Designing a minibinder against a GspE N-terminal domain protein

A surface that mixes loops and helices, nonpolar side chains and charged ones, poses a chemical problem: a binder must displace water while compensating the polar groups it covers. Here that surface belongs to the type II secretion system protein GspE N-terminal domain-containing protein from Acidobacteriota. Every structure is predicted, and every outcome is inferred from those predictions, never measured.

Target sequence: MARCAHEQCRTWRVALWLRRGLTFDGEWFCSPGCLADATARRLEALRPPVIARVPTMPPVRLGTTLVASRSITAETLERALGGQASSGLRLGAQLLAMGAVDEPTITHALARQSGVGFLTSVNPTSVRKPVANLSRTVVHALGVVPLELERDGTLRIAVGAPLPRMAIAALQSGTGLRVRPYLVSDAVLRALLEAYGTDAAPARPSGVGRLSAAQAARRIADAALAGRAVSWQHTWGPGFAWVRLDGASGPEDLIVAPSVTEQTWQVALTQR

Starting 66-residue binder: MKYTEEEEKEMFLFFVELLKLFGIKNGDISKEDEKQMKKLMKIEFKMDDKDADKYFKKFYEYLFKN

Folding the sequences together gives this model.
């Protein structure tokens, strides 16, 4: 005899083989509605891990790196900085608009600044099949593209900027692999993101954007009712929860917007 | 019009970072690289030419000449 796992429900499972309901994550629920309500509460209760410190500033500016690599002169940098007031562009975009640098040069400077590798080109057809069991939904939410396993078993990933530690941790947790980021230009990353996973079965409902807790809970309950999912687990990405449904037909991924994280970011951004 | 002790420490640390980025190991700095490094110091700390020359020489001598 068991009670429905939704706290507000008072339904009891009297006859184990005759009672309507479903088991999910090792707990019994009398209906999909109770599962959805309980799951929404669980998702709303999730809290991102406390980050011991917020990164303050990069140790070296992009402009300094470009001058030190002899890609531009300090005079050109000074002109670009002066022009930003009228253009409103970030420094890299300003330098591109002036014709002072090209995109691969900017990307190489960022890689040198961050201590990560750099790739000038990657054939987008190489990622048409999903890599390392990472769905298209997750790849787009993180803004990274898995490329291949290196000989030591480390997952090579293409990135457009240095990754925050939380994004690296999410990838390692979700894949079970160490990851090695490589910087690519914005054009290369865009082409990879467009191509990624396009050969995979398209019918999987990955979601097109970030879901509320309630929306994600309904999708989880629907998957459970359909027999596609028996449990879920989560990890934290930058500003979202990556929820992975476990089931016999393979994993399903949802990207869930947390309900309470906005205040943390606003405090950090309001410093003068 | 003097820089504080803390500001000078930041200027010195920036100078050291420039040496690393420019690949200067033994104090051999080309005229062109010196010109670029001085200009970067001017941009970062809003120095005039006189202060950039003064602090470049000061930090260089501290590190390479004793």
């Amino acid at each position: 005899m068991a009670r429905c796992a939704h706290e507000q429900c008072r339904t009891w499972r009297v006859a184990l083989w005759l009672r309507r309901g479903l088991t999910f994550d090792g707990e019994w629920f009398c209906s999909p509605g109770c599962l959805a309500d309980a799951t929404a509460r669980r998702l709303e209760a999730l809290r991102p891990p406390v980050i011991a410190r917020v990164p303050t500033m990069p140790p070296v500016r992009l402009g300094t790196t470009l001058v030190a690599s002899r890609s531009i002169t300090a005079e050109t940098l000074e002109r670009a900085l002066g022009g930003q007031a009228s253009s409103g562009l970030r420094l890299g975009a300003q330098l591109l608009a002036m014709g002072a640098v090209d995109e691969p040069t900017i990307t190489h400077a960022l890689a040198r600044q961050s201590g990560v590798g750099f790739l000038t080109s990657v054939n987008p057809t190489s990622v048409r099949k999903p890599v390392a069991n990472l769905s298209r939904t997750v790849v787009h939410a993180l803004g990274v593209v898995p490329l291949e396993l290196e000989r030591d078993g480390t997952l090579r990933i293409a990135v457009g900027a240095p990754l925050p530690r939380m994004a690296i941790a999410a990838l390692q947790s979700g894949t079970g692999l160490r990851v090695r980021p490589y910087l690519v230009s914005d054009a290369v990353l865009r082409a990879l993101l467009e191509a990624y996973g396009t050969d995979a079965a398209p019918a999987r409902p990955s979601g097109v954007g970030r879901l509320s807790a309630a929306q994600a809970a309904r999708r989880i309950a629907d998957a459970a009712l359909a027999g596609r999912a028996v449990s879920w687990q989560h990890t934290w990405g930058p500003g979202f929860a990556w929820v992975r449904l476990d089931g016999a037909s393979g994993p399903e991924d949802l990207i869930v917007a947390p309900s309470v994280t906005e205040q943390t970011w606003q405090v950090a951004l309001t410093q003068r | 019009m003097k820089y504080t002790e803390e500001e000078e420490k930041e200027m010195f640390l920036f100078f050291v970072e420039l040496l690393k980025l420019f690949g200067i190991k033994n104090g051999d700095i080309s005229k062109e690289d010196e010109k670029q490094m001085k200009k970067l110091m001017k941009i970062e700390f809003k120095m005039d030419d006189k202060d950039a020359d003064k602090y470049f020489k000061k930090f260089y001598e501290y590190l390479f000449k004793n």

Each variant is made from and compared with the working design, the best binder so far. Residues belong to the binder unless marked as the target's.

Problem: How does the starting binder fare with serine in place of Met1 and glutamine in place of Glu17?

Solution: It ranks far higher. Position 1, in a loop, has no lasting target contact either way. In helix 1, Gln17 rests on target Val60 as glutamate does, and adds a hydrogen bond to the backbone of target Pro58. An amide can donate to a backbone carbonyl while a carboxylate cannot, a plausible explanation, though neither mutation is tested alone. Both enter the working design.

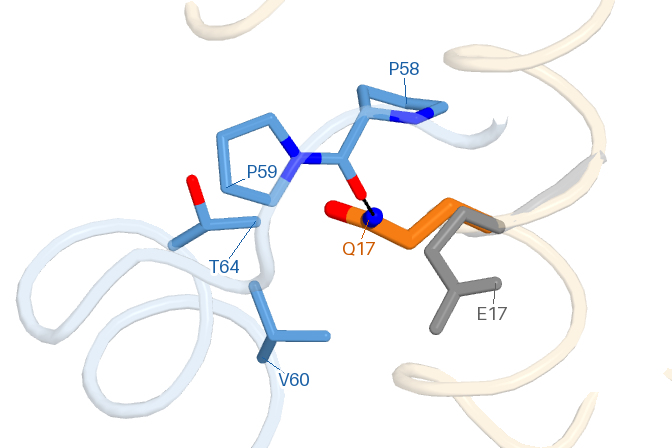
Glutamine in place of Glu17 near target Pro58 and Val60, with the old binder overlaid on the new pose, the old side chain gray, the new orange and target residues blue. Throughout, dashed lines are the polar contacts of just the one model drawn; the text goes by what most predictions agree on, which may be fewer bonds.

Problem: What comes of tryptophan in place of Glu10 and methionine in place of Phe22, both in helix 1?

Solution: The variant ranks far lower and is dropped. Trp10 gains packing against target Thr56 and Pro58. Met22 keeps target Ala68 and makes a backbone hydrogen bond to target Arg70, but loses target Val67. The binder shifts, bringing Phe14 onto target Thr64 and Leu21 onto target Ala68, while Gln36 also leaves target Val67. Uncovering that valine may outweigh the gains.

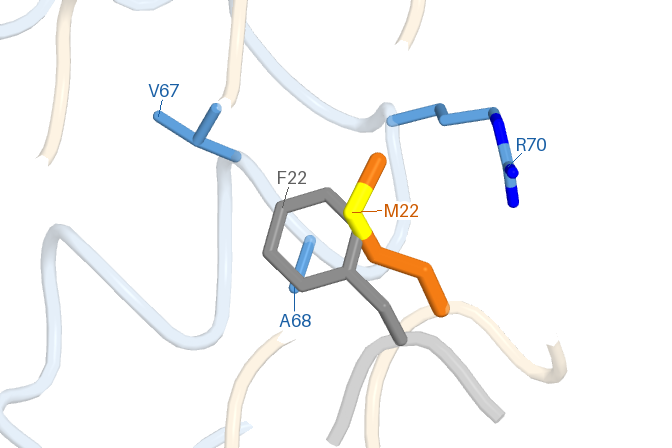
Methionine in place of Phe22, beside target Val67, Ala68 and Arg70.

Problem: Helix 1 receives glutamine in place of Glu10 and glycine in place of Phe14. What follows?

Solution: This pair comes out far behind in the prediction. Gln10 only grazes target Pro58, and Gly14 loses the ring's packing on it. Gln17 gains target Met57, and Lys39 moves its salt bridge from target Glu78 to target Glu75. Aromatic rings sit well on proline and glycine tends to loosen helices, so position 14 is the likelier cause.

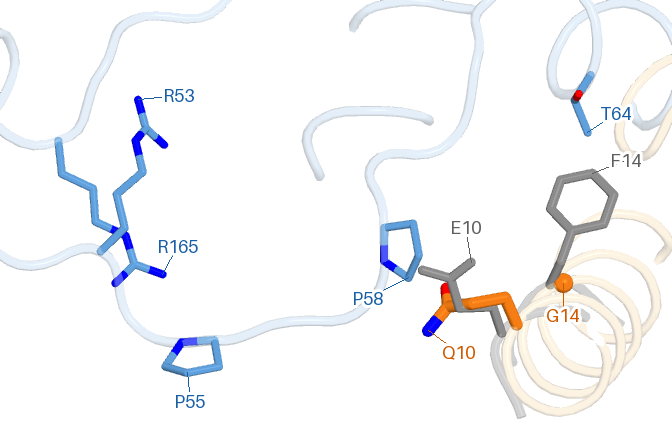
Glutamine in place of Glu10 and glycine in place of Phe14, near target Pro55, Pro58 and Thr64.

Problem: What is the effect of valine in place of Asp33 and aspartate in place of Glu44, in helix 2?

Solution: It is computed to be strongly unfavorable. Asp33 forms a salt bridge with target Arg70, which the uncharged valine merely brushes. Asp44, although shorter, retains the packing and salt bridge with target Arg61, and Phe14 gains target Thr64. The lost charge pair is the most visible cost, but the mutations are not separated.

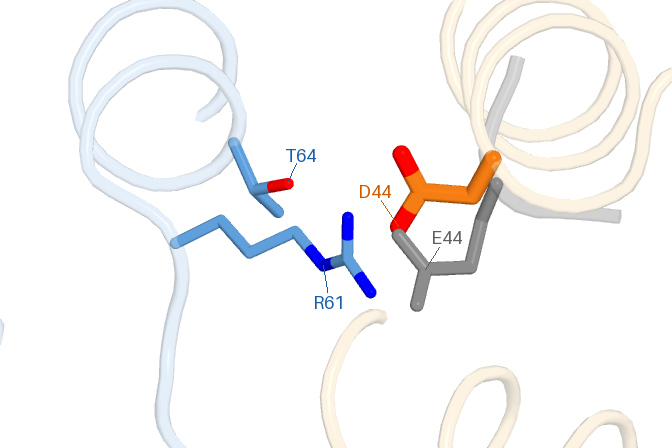
Aspartate in place of Glu44, with target Arg61 and Thr64.

Problem: Where does a variant rank with arginine in place of both Glu7 and Leu21, in helix 1?

Solution: It ranks far worse. Neither residue at position 7 holds a target contact. Leu21 lies against target Val60 and Thr64 and hydrogen bonds through its backbone to target Arg112. Arg21 keeps target Val60 and bonds to the backbone of target Arg112, but leaves target Thr64, while Gln36 loses target Val67. A positive charge may be ill suited to a partly nonpolar spot beside another arginine.

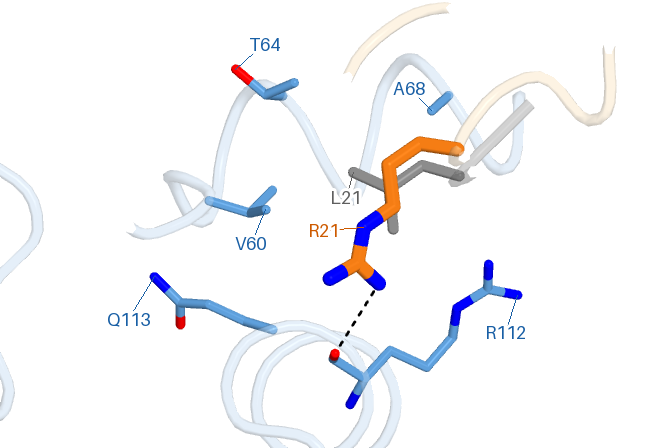
Arginine in place of Leu21, among target Val60, Thr64 and Arg112.

Problem: What happens with glutamine in place of Glu10 and serine in place of Phe14?

Solution: The design ranks much lower. The prediction cannot place the binder reliably, so its new contacts are unknown. Serine, like glycine, is probably too small to replace the phenyl ring against target Pro58, although both variants also carry Gln10.

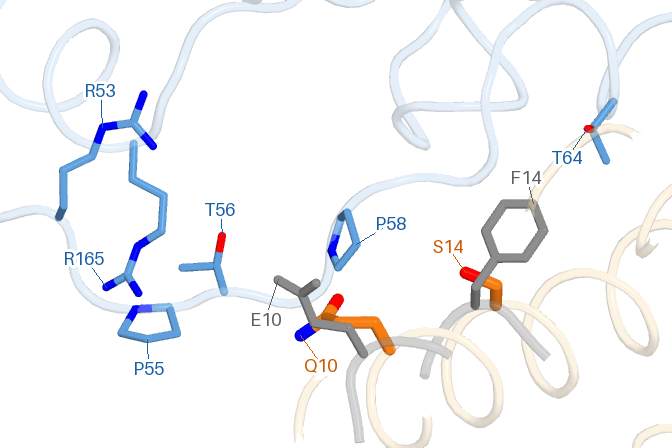
Glutamine in place of Glu10 and serine in place of Phe14, near target Thr56, Pro58 and Thr64.

Problem: How do tyrosine in place of Glu7 and tryptophan in place of Gln36 perform?

Solution: They come out far behind, with no dependable model of the complex. In the working design, Glu7 has no steady partner, whereas Gln36 in helix 2 nestles against target Val67 and Thr73 and hydrogen bonds to the backbone of target Ala74. A bulky indole may neither fit there nor reproduce that bond.

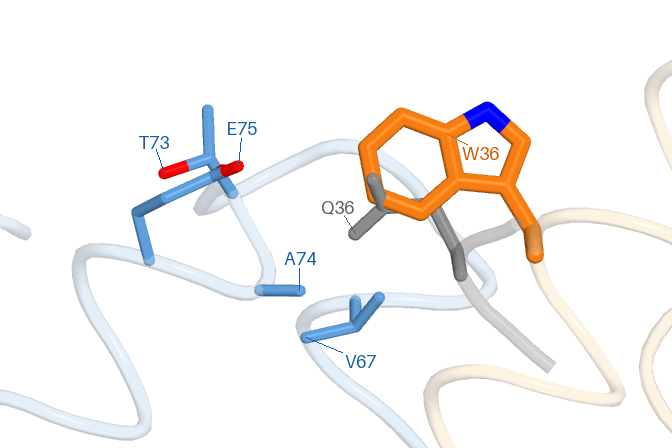
Tryptophan in place of Gln36, beside target Val67, Thr73 and Ala74.

Problem: Consider tyrosine in place of Glu6 in helix 1 and proline in place of Leu40 in helix 2. What is predicted?

Solution: The combination is computed to be highly unfavorable, and the binder's placement is uncertain. Glu6 has no regular target contact to lose, but Leu40 covers target Thr64, Val67 and Ala74. Proline lacks both leucine's reach and the backbone hydrogen a helix needs, so it could disturb packing and fold together.

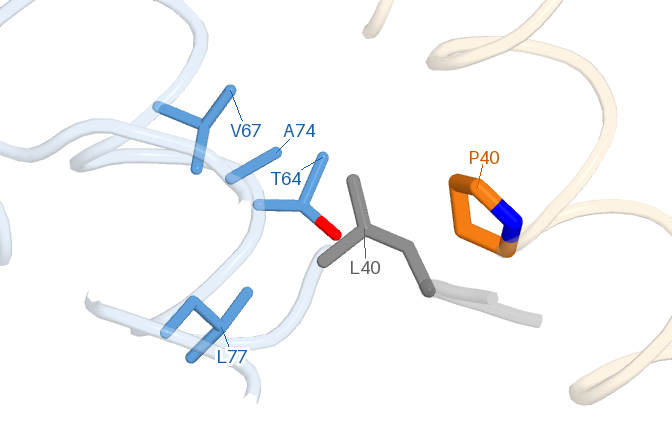
Proline in place of Leu40, facing target Thr64, Val67 and Ala74.

Problem: What results from tyrosine in place of Lys9 and glycine in place of Phe14?

Solution: The variant ranks far worse and yields no trustworthy arrangement of the chains. Lys9, in helix 1, does not consistently meet the target. Losing Phe14 now fares badly without Gln10, strengthening the inference that its ring on target Pro58 matters.

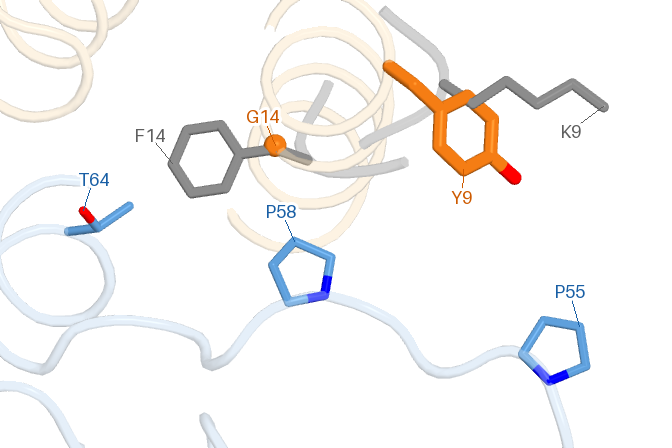
Tyrosine in place of Lys9 and glycine in place of Phe14, with target Pro55, Pro58 and Thr64.

Problem: How does the binder respond to tyrosine in place of Phe22 and tryptophan in place of Lys39?

Solution: It falls far behind in the prediction. In the working design, Phe22 covers target Val67 and Ala68, while Lys39 in helix 2 touches target Ala74 and pairs with target Glu78. A buried hydroxyl or a crowded indole could be costly, but the new complex is too uncertain to tell.

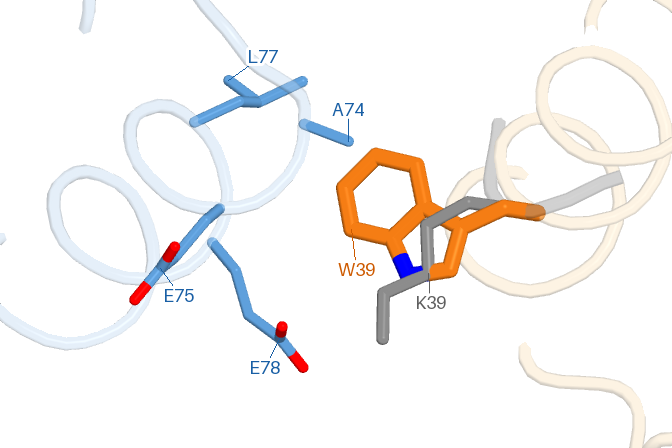
Tryptophan in place of Lys39, near target Ala74 and Glu78.

Problem: What about glutamine in place of Glu10 with glycine in place of Lys39?

Solution: This variant ranks higher, and both mutations join the working design. Where Glu10 has no lasting contact, Gln10 hydrogen bonds to the backbone of target Thr56, again matching an amide to this loop. Gly39 hardly reaches target Ala74 and gives up the salt bridge with target Glu78. The new bond may outweigh that loss, though neither mutation is isolated. The earlier setbacks involving Gln10 thus probably trace to position 14.

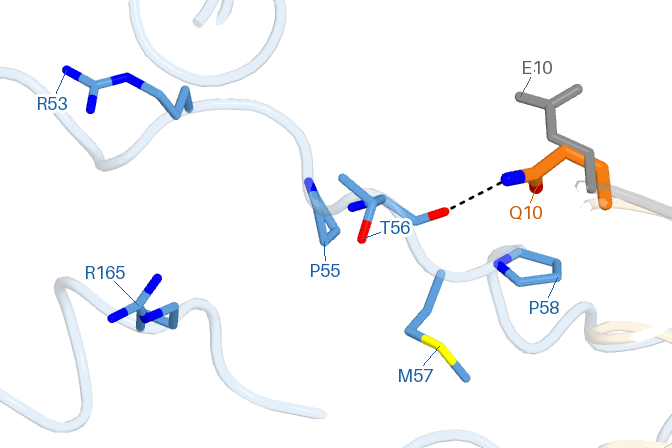
Glutamine in place of Glu10, alongside target Thr56, Met57 and Pro58.

Problem: How does this working design fare with glycine in place of Phe14 and tyrosine in place of Lys54?

Solution: It ranks far lower. Position 54, in helix 3, stays off the interface. Gly14 abandons target Pro58 and Thr64, Gln10 loses its bond to target Thr56, and Leu13 comes away from target Met57 and Pro58. The ring appears to help hold its neighbors against the loop.

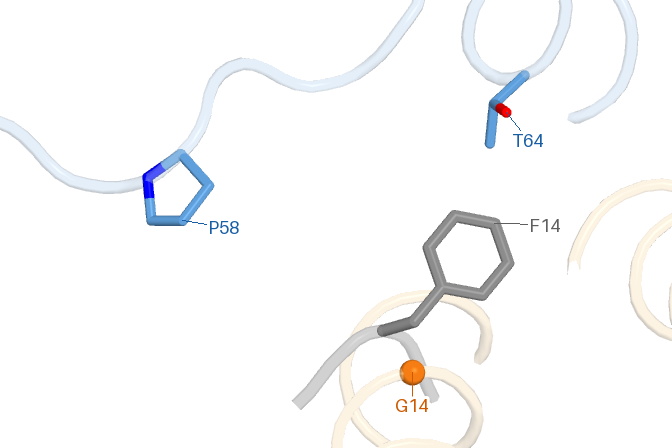
Glycine in place of Phe14, opposite target Pro58 and Thr64.

Problem: Helix 2 takes asparagine in place of Gln36 and valine in place of Ile43. Where does that rank?

Solution: It ranks worse. Asn36 keeps target Val67 and the bond to the backbone of target Ala74, but its other packing moves from target Thr73 to that alanine. Val43 retains target Glu78 while trading target Ala74 and Leu77 for target Leu81. Gln10 and Leu13 also lose their loop contacts, suggesting that shorter side chains alter how the binder sits.

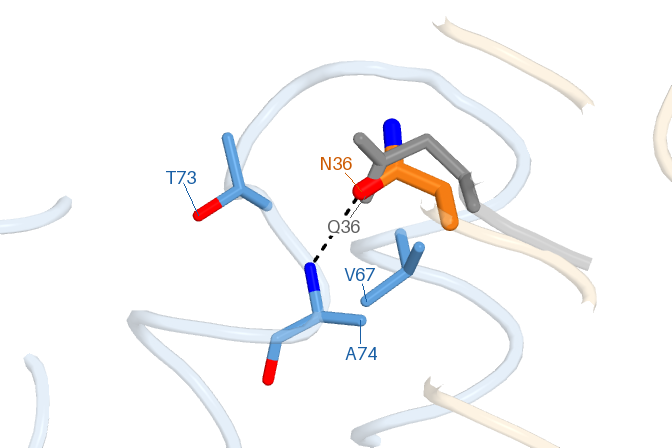
Asparagine in place of Gln36, with target Val67, Thr73 and Ala74.

Problem: What do leucine in place of Gly39 and histidine in place of Ile43 bring?

Solution: Together they are computed to be unfavorable. Leu39 makes fuller contact with target Ala74, and Lys35 gains a salt bridge with target Glu75. His43, however, meets target Leu81 instead of target Ala74, Leu77 and Glu78. The more polar ring may cover this helix less well than isoleucine.

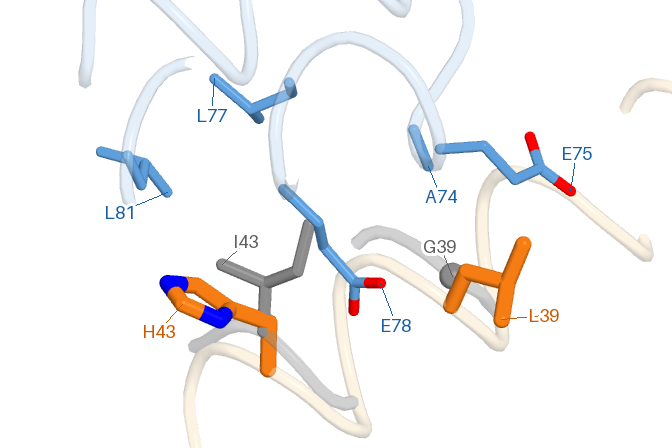
Leucine in place of Gly39 and histidine in place of Ile43, near target Ala74, Leu77, Glu78 and Leu81.

Problem: What is the outcome of methionine in place of Gln36 and glutamine in place of Glu44?

Solution: The variant comes out far behind in the prediction. Met36 still lies against target Val67 and Thr73 but cannot donate the hydrogen bond to target Ala74. Neutral Gln44 loses the salt bridge and scarcely meets target Arg61. The bonds from Gln10 to target Thr56 and from the Phe22 backbone to target Arg70 also vanish. Similar size seems no substitute for polar chemistry, though either mutation could be responsible.

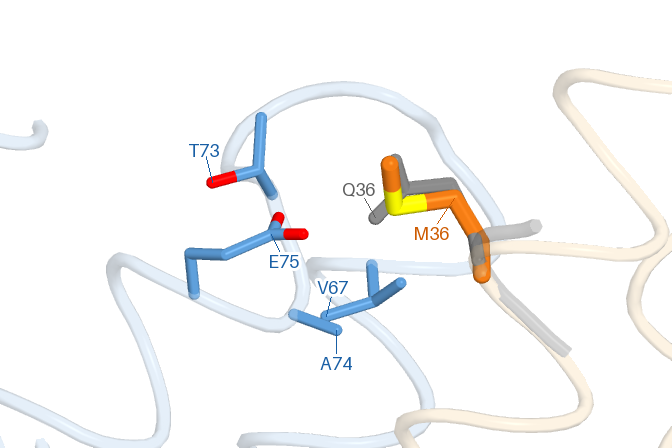
Methionine in place of Gln36, next to target Val67, Thr73 and Ala74.

The best design overall carries serine in place of Met1, glutamine in place of both Glu10 and Glu17, and glycine in place of Lys39. It ranks far higher than the start, and its interface is predicted with confidence.

Final sequence: SKYTEEEEKQMFLFFVQLLKLFGIKNGDISKEDEKQMKGLMKIEFKMDDKDADKYFKKFYEYLFKN

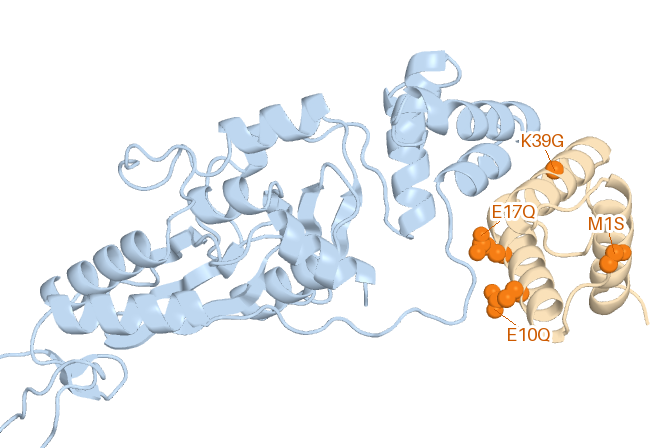
The whole final complex, with the target pale blue, the binder pale orange and side chains that differ from the start as orange spheres.

Because every mutation comes paired with another, preferences at single positions remain inferences. On helix 1, the predictions favor glutamines at 10 and 17 to hydrogen bond with the target's loop backbone, supported by nonpolar Leu13 and aromatic Phe14 around target Pro58. They also favor keeping Leu21, and Phe22 over target Val67 and Ala68. On helix 2, they favor acidic residues at 33 and 44 opposite target Arg70 and Arg61, glutamine at 36 for the backbone of target Ala74, and aliphatic Leu40 and Ile43 against the target's helices. Position 39 can be small and needs no salt bridge. The predictions argue against shrinking Phe14, charging position 21, neutralizing the two acids, putting tryptophan at 36 or 39, or placing proline at 40.